# Fitting a helical minibinder to a Rubicon Homology domain

This site posed a problem of mixed chemistry: a binder had to cover exposed aromatic and aliphatic side chains while accommodating the acidic and basic groups around them. The target was a Rubicon Homology domain-containing protein from Clupeocephala, possibly a single domain of it.

Target sequence: MATVQRFRQRLRLLGDYLLTCRSGIRKKVEARLKQRTYLLESSDLYSVLDFRQIADSQYESFLQSLIQFSCKHVHHCDLCTQRGFICQICHVDDIIFPFQFDTTSRCMACKTVFHSSCKAQSVACPRCERLQRYKERDLLE

Starting binder, 76 residues: PSKEEILEIMFEFFKLLEEILKGKPPVNPEEVEKELEKAWKELKEAVKEAGSKRFKEILKELEEIFKEAKEKLKKL

The predicted pose of the binder on its target:
């Protein structure tokens, strides 16, 4: 379901990784945003024209291009890879990021990130379960 | 409601207006107009409570489209 809230949430998450990176990538990100930099700023800078672009999925190719750029950058940037995750289900040495919206899933409680395929095999978050078991063991002597 | 929630409500209202203007005539245009007026009143209240000048500007843009949608409904 395409909504302005979902669109903004995705942009903010991408911005958190790209605009805070010390690698000097900011100018490349701003060039990709061009006249759309305001989309990352305040919710009340949107207009009816933006509503039409979101409703007609005209911003989808822009968002996908920014996601692809982000993936390429974070896997080749030491600072960004330190902010990545290892899936706590399969433990494969595959660094993943929450802005990979099609292939990752995030636990809303503990905020860790899993492969979507791995998480589909489990109803509960295994990291949350581990933390709960640790807490219970501390209560038993 | 938060500013993000008000923005979403404005977007949903915009989509409703577009469907009225571009879609097939509704079965009961009088009931649709009544629902549209109620939604518009609620949106104006939410924007007033938020106190955002920019949201009031968006509301003015929506008002023009709202008037067109009402005019179309009255002709049915």
């Amino acid at each position: 379901m395409a909504t302005v809230q979902r669109f903004r949430q995705r942009l903010r998450l991408l911005g958190d990784y790209l605009l805070t990176c010390r690698s000097g990538i900011r100018k490349k990100v701003e060039a990709r945003l061009k006249q759309r930099t305001y989309l990352l700023e305040s919710s009340d800078l949107y207009s009816v024209l933006d509503f039409r672009q979101i409703a007609d999925s005209q911003y989808e190719s822009f968002l996908q291009s920014l996601i692809q750029f982000s993936c390429k950058h974070v896997h080749h940037c030491d600072l960004c890879t330190q902010r990545g995750f290892i899936c706590q289900i399969c433990h494969v040495d595959d660094i993943i990021f929450p802005f990979q919206f099609d292939t990752t899933s995030r636990c809303m409680a503990c905020k860790t990130v899993f492969h979507s395929s791995c998480k589909a095999q489990s109803v509960a978050c295994p990291r949350c379960e581990r933390l709960q078991r640790y807490k219970e063991r501390d209560l038993l002597e | 409601p938060s500013k993000e929630e008000i923005l979403e409500i404005m977007f949903e209202f915009f989509k409703l207006l577009e469907e009225i203007l571009k879609g097939k005539p509704p079965v009961n245009p009088e009931e649709v107009e009544k629902e549209l007026e109620k939604a518009w009143k609620e949106l104006k209240e939410a924007v007033k409570e938020a106190g955002s000048k920019r949201f009031k500007e968006i509301l003015k843009e929506l008002e023009e489209i709202f008037k067109e949608a009402k005019e179309k409904l009255k002709k049915l």

The structures were computed, and each effect on binding was judged from the modelled interface, with nothing measured.

Initially, the binder's first helix laid Leu7, Met10, Phe11 and Phe14 across a patch formed by target Tyr46, Val48, Phe51, Ile54 and Ala55. Binder Lys3 and Glu18 formed salt bridges with target Asp44 and Arg52. From the third helix, Ile58 met target Tyr46 and Phe51, while Glu61, Leu62 and Ile65 gathered around target Val48.

A script chose the changes, applying each set to the running best.

## L7I+R54Q

With L7I+R54Q, engagement with the target was predicted to be impaired. Binder Leu7 had rested on target Tyr46, and binder Arg54 had grazed target Asp44 and Leu45. The mutant could not be placed reliably, so its contacts were unknown. Isoleucine's branch near the backbone may have fitted poorly, or the lost positive charge may have mattered.

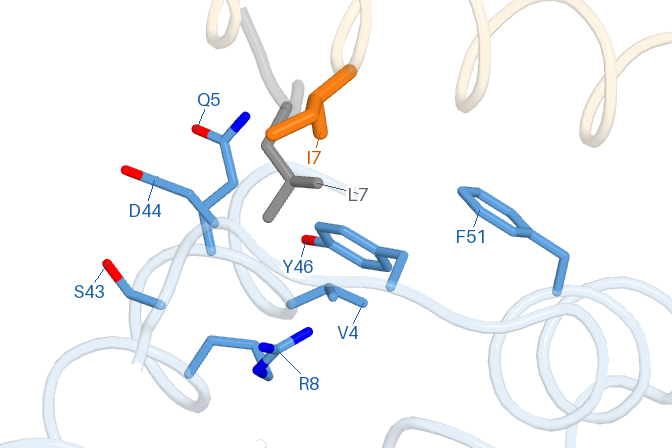
L7I near target Asp44, Tyr46 and Phe51, with the old side chain gray, the new one orange and target residues blue. Here and below, any dashes link polar atoms that lie close in one sampled model; the text goes by what most predictions agree on, which may be fewer bonds.

## E8M+M10F

E8M+M10F was predicted to bind far more weakly than the running best. Binder Glu8 had no stable partner, whereas Met10 lay against target Phe51. No dependable pose emerged. A rigid ring may not have fitted where flexible methionine did, although the two changes could not be separated.

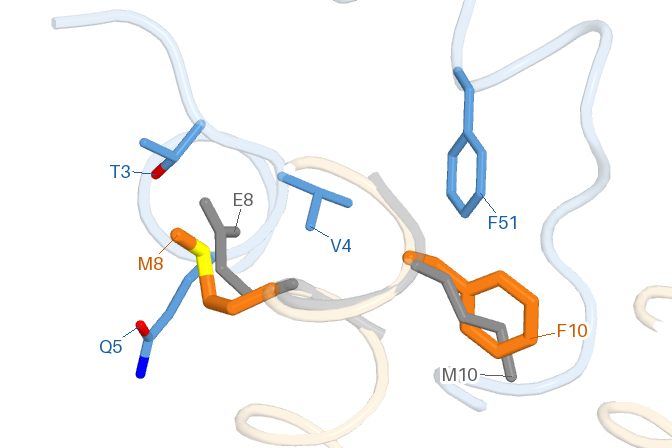
E8M+M10F overlaid on the earlier pose, near target Val4, Gln5 and Phe51.

## L7F+E18V

L7F+E18V greatly weakened predicted binding. It enlarged the binder side chain touching target Tyr46 and removed the acid paired with target Arg52. Crowding or the missing salt bridge could explain why no clear binding mode remained.

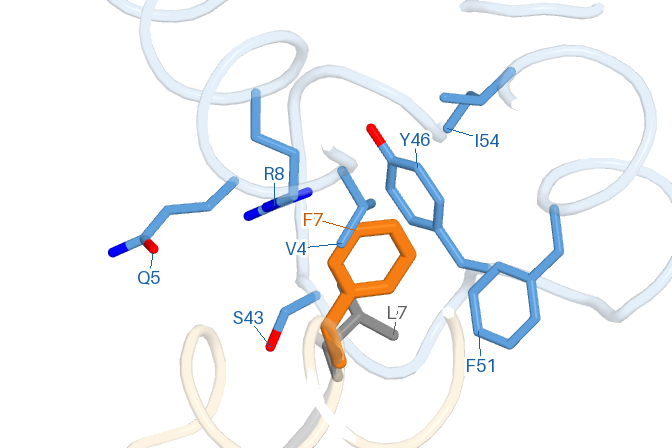
L7F superimposed on the earlier pose, near target Tyr46, Phe51 and Ile54.

## E8M+F14M

The effect of E8M+F14M was a steep fall in computed affinity. Binder Phe14 had spanned target Val48, Phe51 and Arg52, and the mutant's position was uncertain. Methionine kept the hydrophobicity but lacked the broad, flat face that probably suited these neighbours. E8M had now appeared in both methionine-introducing mutants and could also have contributed.

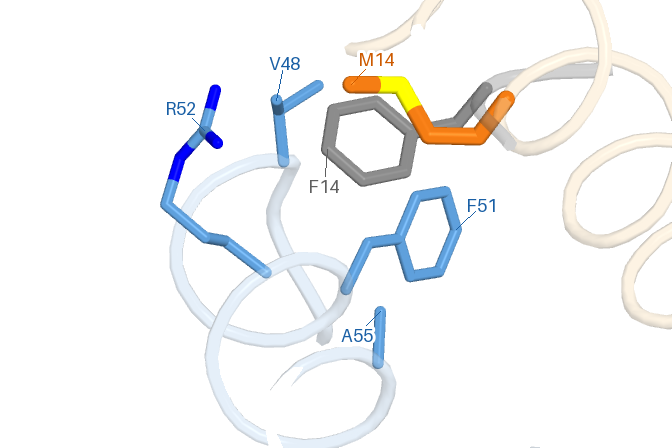
F14M overlaid on the earlier pose, beside target Val48, Phe51 and Arg52.

## L21E+E42R+I58Q+K75S

L21E+E42R+I58Q+K75S yielded a binder predicted to grip far more firmly, and it became the running best. Binder Leu21 had made no lasting contact, but Glu21 formed a salt bridge with target Arg52. Gln58 traded isoleucine's packing against target Tyr46 and Phe51 for a hydrogen bond to the Tyr46 backbone. Binder positions 42 and 75 stayed off the interface.

The pose also shifted. Binder Glu18 left target Arg52 for Ala55, close to Asp56, and binder Lys22 no longer sat beside the like charge of Arg52. Binder Phe11 lost target Ala55 and gained Met1 and Tyr46. Better-placed polar contacts plausibly drove the gain, but no change was isolated.

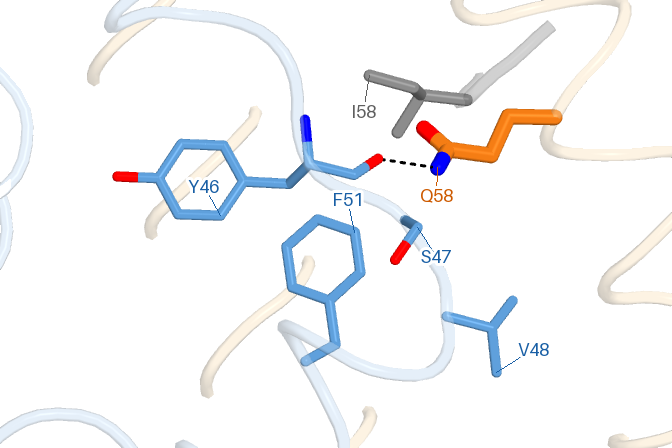
I58Q beside target Tyr46, Ser47, Val48 and Phe51.

## F14L+K60R

With F14L+K60R, predicted engagement was severely impaired, and no convincing complex formed. Binder Lys60 had no regular target contact and its replacement kept the charge. Suspicion therefore fell on Leu14, which probably could not cover target Val48, Phe51 and Arg52 as the ring had.

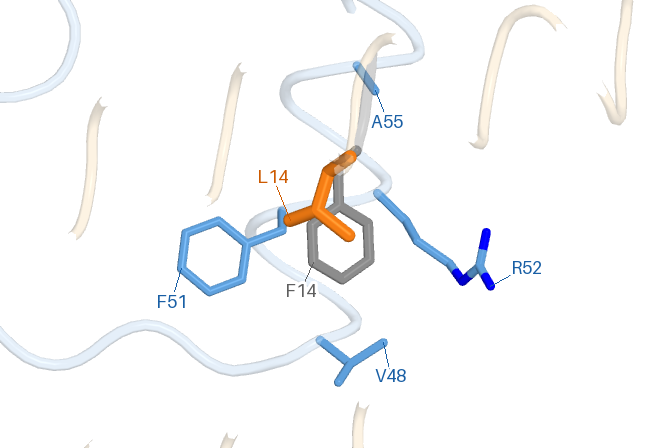
F14L placed on the earlier pose, beside target Val48, Phe51 and Arg52.

## F11L+F14Y+E21V+K22L

F11L+F14Y+E21V+K22L was computed to bind much more weakly than the running best. It altered both of the binder's interface phenylalanines, removed the acid facing target Arg52 and replaced a lysine that skimmed target Asp56. With so much disturbed and no trustworthy pose, the cause could not be assigned.

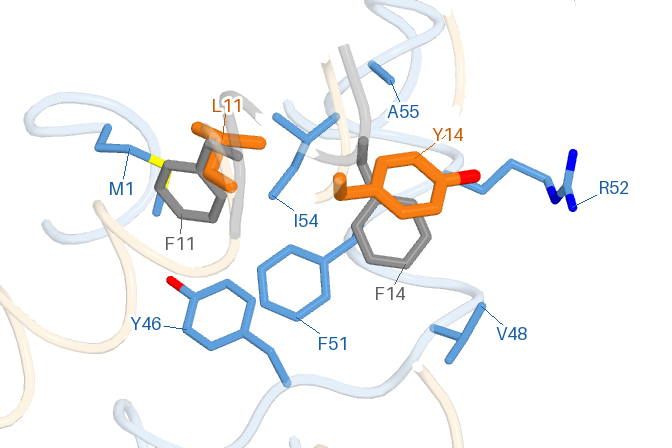
F14Y and F11L among target Tyr46, Val48, Phe51, Arg52 and Ile54.

## M10L+F14I

M10L+F14I sharply weakened modelled binding and left the binder's placement unresolved. Both original side chains had leaned on target Phe51. Their branched replacements were still hydrophobic, suggesting that shape mattered around this ring as well as greasiness.

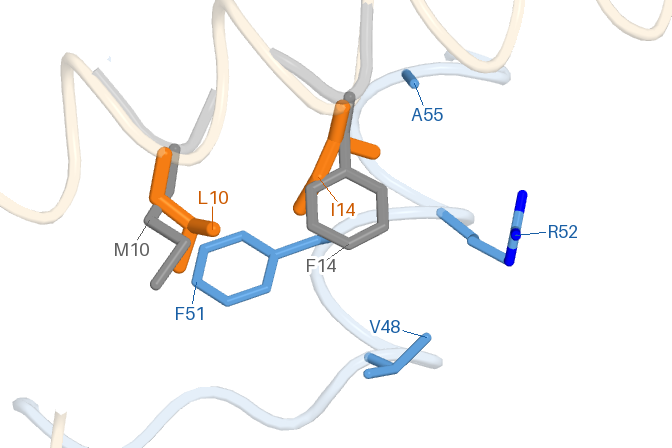
F14I and M10L overlaid on the earlier pose, near target Val48, Phe51 and Arg52.

## F11L+R54I

The effect of F11L+R54I was a large drop in expected affinity. Binder Phe11 had touched target Met1, Tyr46, Phe51 and Ile54, while binder Arg54 lay along target Leu45. No reliable pose survived. Leucine may have fitted the first space badly, or isoleucine may have lacked arginine's reach and charge.

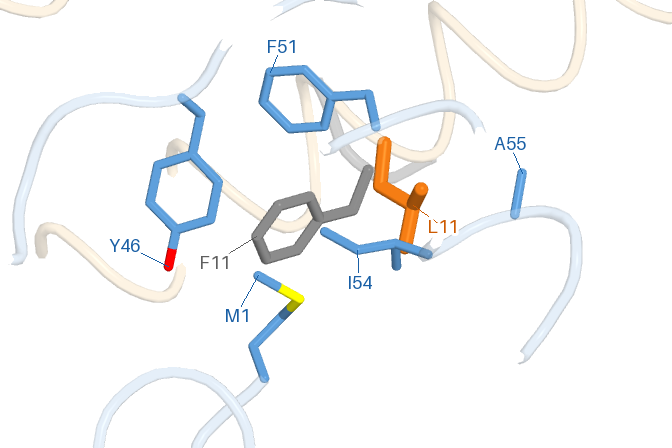
F11L near target Met1, Tyr46, Phe51 and Ile54.

## F14I+E21L

F14I+E21L yielded a binder with a far looser predicted grip and no settled orientation. Target Arg52 had been met by both the binder's Phe14 ring and its Glu21 carboxylate. Aliphatic side chains could offer neither an aromatic face nor a counter-charge, which probably left that arginine poorly accommodated.

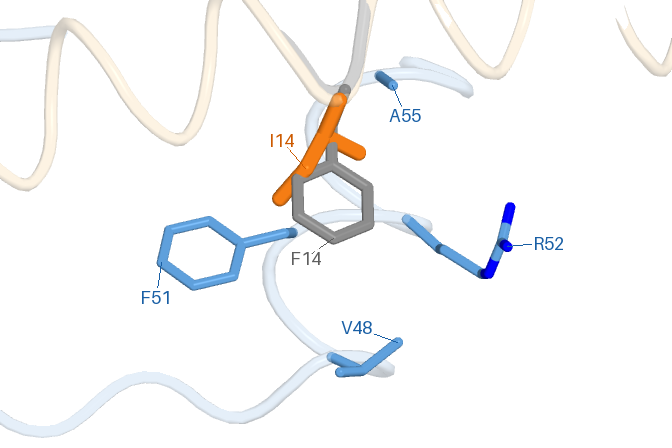
F14I superimposed on the earlier pose, beside target Val48, Phe51 and Arg52.

## F14W+R54F+Q58V+L62Y

With F14W+R54F+Q58V+L62Y, engagement was expected to be greatly impaired. Binder positions 14 and 62, near target Val48, and position 54, near target Leu45, all received bulky rings. Val58 could not make glutamine's hydrogen bond to the target Tyr46 backbone. Crowding was plausible, but there was no credible pose to inspect.

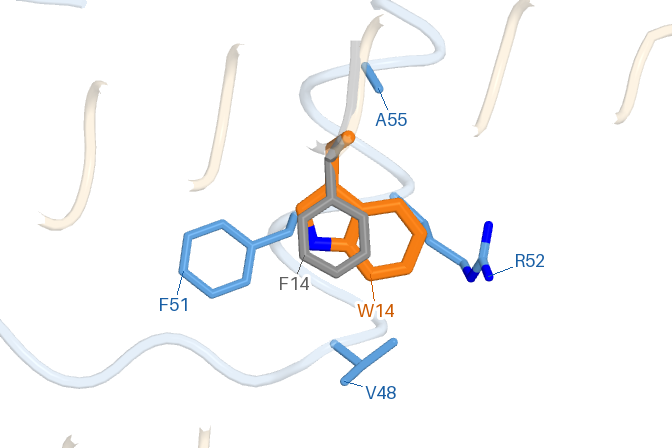
F14W overlaid on the earlier pose, near target Val48, Phe51 and Arg52.

## F11V+F14L+K38R+E45R

F11V+F14L+K38R+E45R was predicted to bind far more weakly, without a well-defined complex. Binder positions 38 and 45 lay on the second helix, clear of the target. The other changes shrank both rings that had touched target Phe51, perhaps removing too much packing at once.

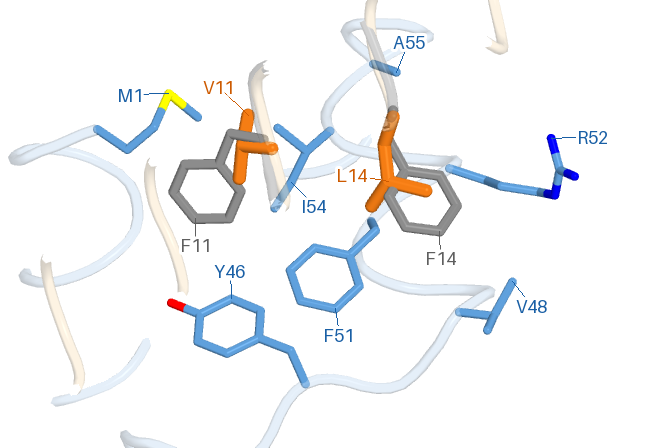
F14L and F11V placed on the earlier pose, near target Tyr46, Val48, Phe51 and Ile54.

## K3R+M10L+E21Q+I65L

K3R+M10L+E21Q+I65L greatly weakened computed binding. Each change was conservative, but the original binder residues had all been in contact, with target Asp44, Phe51, Arg52 and Val48 respectively. Neutral Gln21 could not keep the salt bridge, and small mismatches elsewhere may have added up. The mutant's pose was too uncertain to tell.

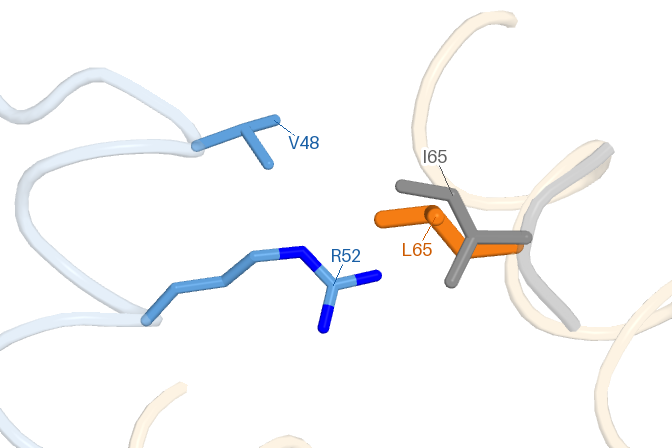
I65L overlaid on the earlier pose, near target Val48 and Arg52.

## F11V+E18I

The effect of F11V+E18I was a rise in predicted affinity, and this mutant became the running best. Binder Glu18 had rested on target Ala55 with its charge close to Asp56. Ile18 lay against both, presumably relieving the repulsion. Unlike E18V earlier, this change cost no salt bridge, since binder Glu21 now paired with target Arg52.

Binder Val11 kept only target Ile54 from phenylalanine's contacts, while binder Leu7 gained target Met1 and binder Lys15 gained target Ala55. A ring at position 11 was thus dispensable in this setting, though whether valine itself helped was unresolved.

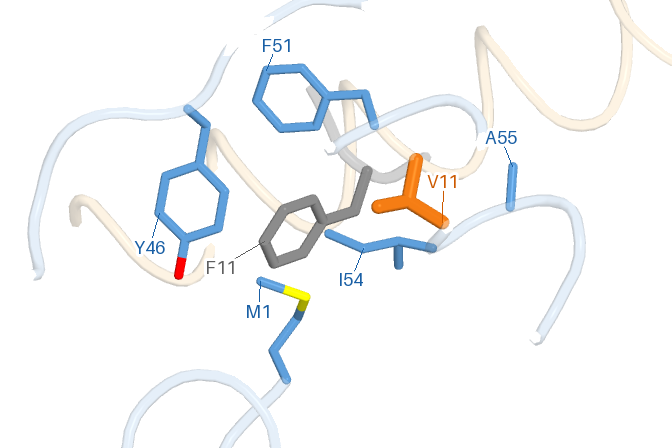
F11V near target Met1, Tyr46, Phe51, Ile54 and Ala55.

## F14Y+R54H

F14Y+R54H yielded a binder predicted to grip much less firmly. Binder Tyr14 retained target Val48, Phe51 and Arg52. Binder His54 kept target Leu45, added Tyr46 and hydrogen-bonded to its backbone. Binder Gln58 lost its own bond to that backbone and met target Phe51, while binder Ile65 lost target Val48. These exchanges, or a poorly accommodated tyrosine hydroxyl, may have been costly, but the contacts did not clearly explain so large a decline.

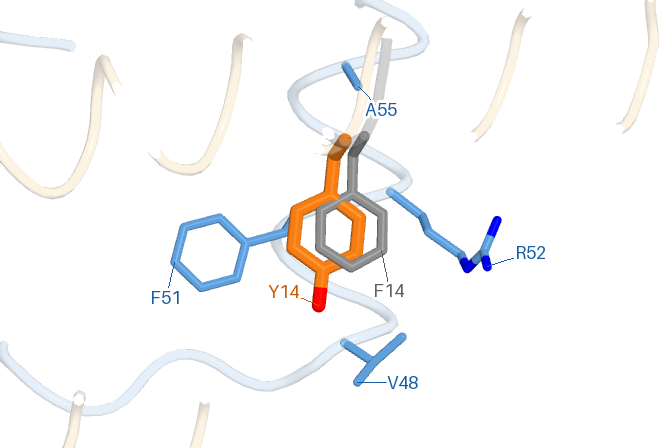
F14Y beside target Val48, Phe51, Arg52 and Ala55.

## L62A+I65L

With L62A+I65L, modelled engagement was severely impaired. Binder Ala62 lost leucine's faint contact with target Val48, while Leu65 still touched that valine. So small an interface difference hardly explained the result. Shortening Leu62 may have loosened the binder's own helix packing.

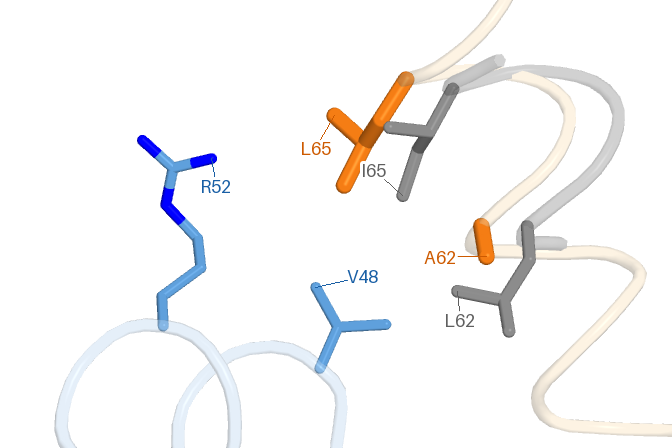
I65L and L62A near target Val48 and Arg52.

## E4D+L7Q+F14V+I65L

E4D+L7Q+F14V+I65L was predicted to bind far more weakly than the running best. Binder Asp4 lost a glancing contact with target Gln5. Gln7 kept target Tyr46 and Phe51 and hydrogen-bonded to the Asp44 backbone, but lost Met1. Val14 kept target Phe51 and Arg52 but exchanged Val48 for Ala55, and Leu65 also left Val48, only brushing Arg52.

Binder Val11 gained target Phe51, and binder Lys22 formed a salt bridge with target Asp56. These additions apparently could not offset the thinner cover over target Val48 and the polar side chain placed among aromatics.

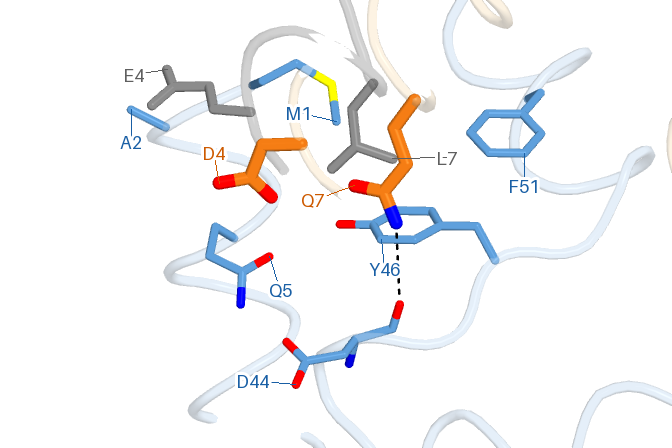
L7Q and E4D near target Met1, Gln5, Asp44, Tyr46 and Phe51.

## F14I+E21I+P25I+E45R

F14I+E21I+P25I+E45R sharply weakened predicted binding and gave no dependable pose. Binder Pro25, in a loop, and Glu45 had no persistent target contacts. The other changes again removed both the ring and the acid from target Arg52, the likeliest explanation.

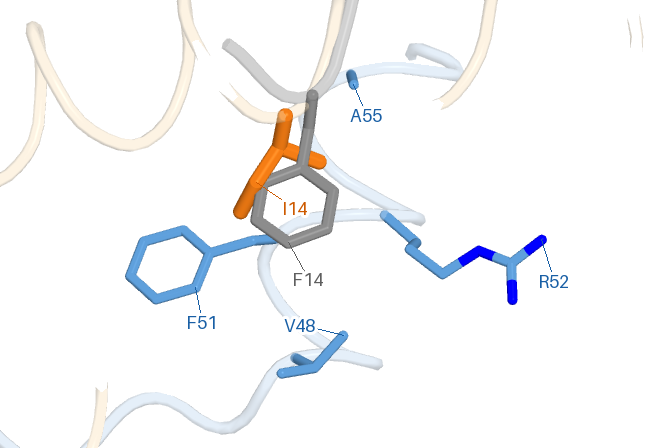
F14I beside target Val48, Phe51, Arg52 and Ala55.

## The final design

The best design combined L21E+E42R+I58Q+K75S with F11V+E18I. It had a confidently modelled interface and was predicted to bind far better than the start.

Final sequence: PSKEEILEIMVEFFKLLIEIEKGKPPVNPEEVEKELEKAWKRLKEAVKEAGSKRFKEQLKELEEIFKEAKEKLKSL

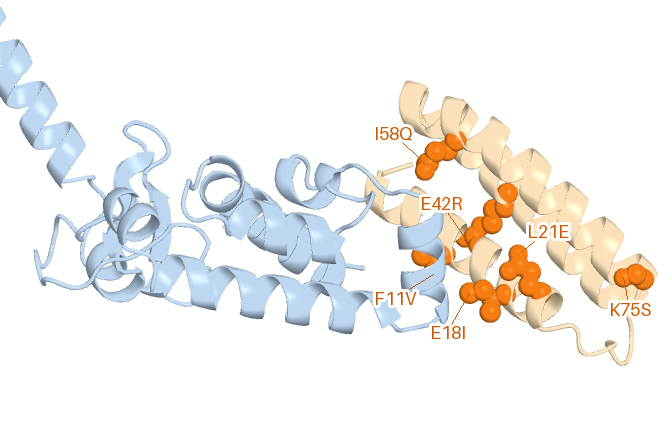
The final complex, with the target pale blue, the binder pale orange and side chains that differ from the start as orange spheres.

## What this target wants

The predictions favored phenylalanine at binder position 14, against target Val48, Phe51 and Arg52. Every mutant replacing it fared far worse, whether with an aliphatic residue or a larger ring, although each carried other changes. They also favored keeping binder Leu7 and Met10 around target Tyr46 and Phe51, with Ile65, Glu61 and neighbouring Leu62 around target Val48. Valine sufficed at position 11, against target Ile54, when accompanied by Ile18.

Around this hydrophobic centre, the predictions favored an acid at binder position 21 for target Arg52, glutamine at 58 for the target Tyr46 backbone, and a nonpolar side chain at 18 beside target Ala55 and Asp56. Binder Lys3, paired with target Asp44, and binder Arg54, along target Leu45, were best retained.

Because changes came in groups, these preferences remained inferences. The predictions argued against neutralizing binder position 21, leaving an acid beside target Asp56, uncovering target Val48, or treating hydrophobic side chains as interchangeable.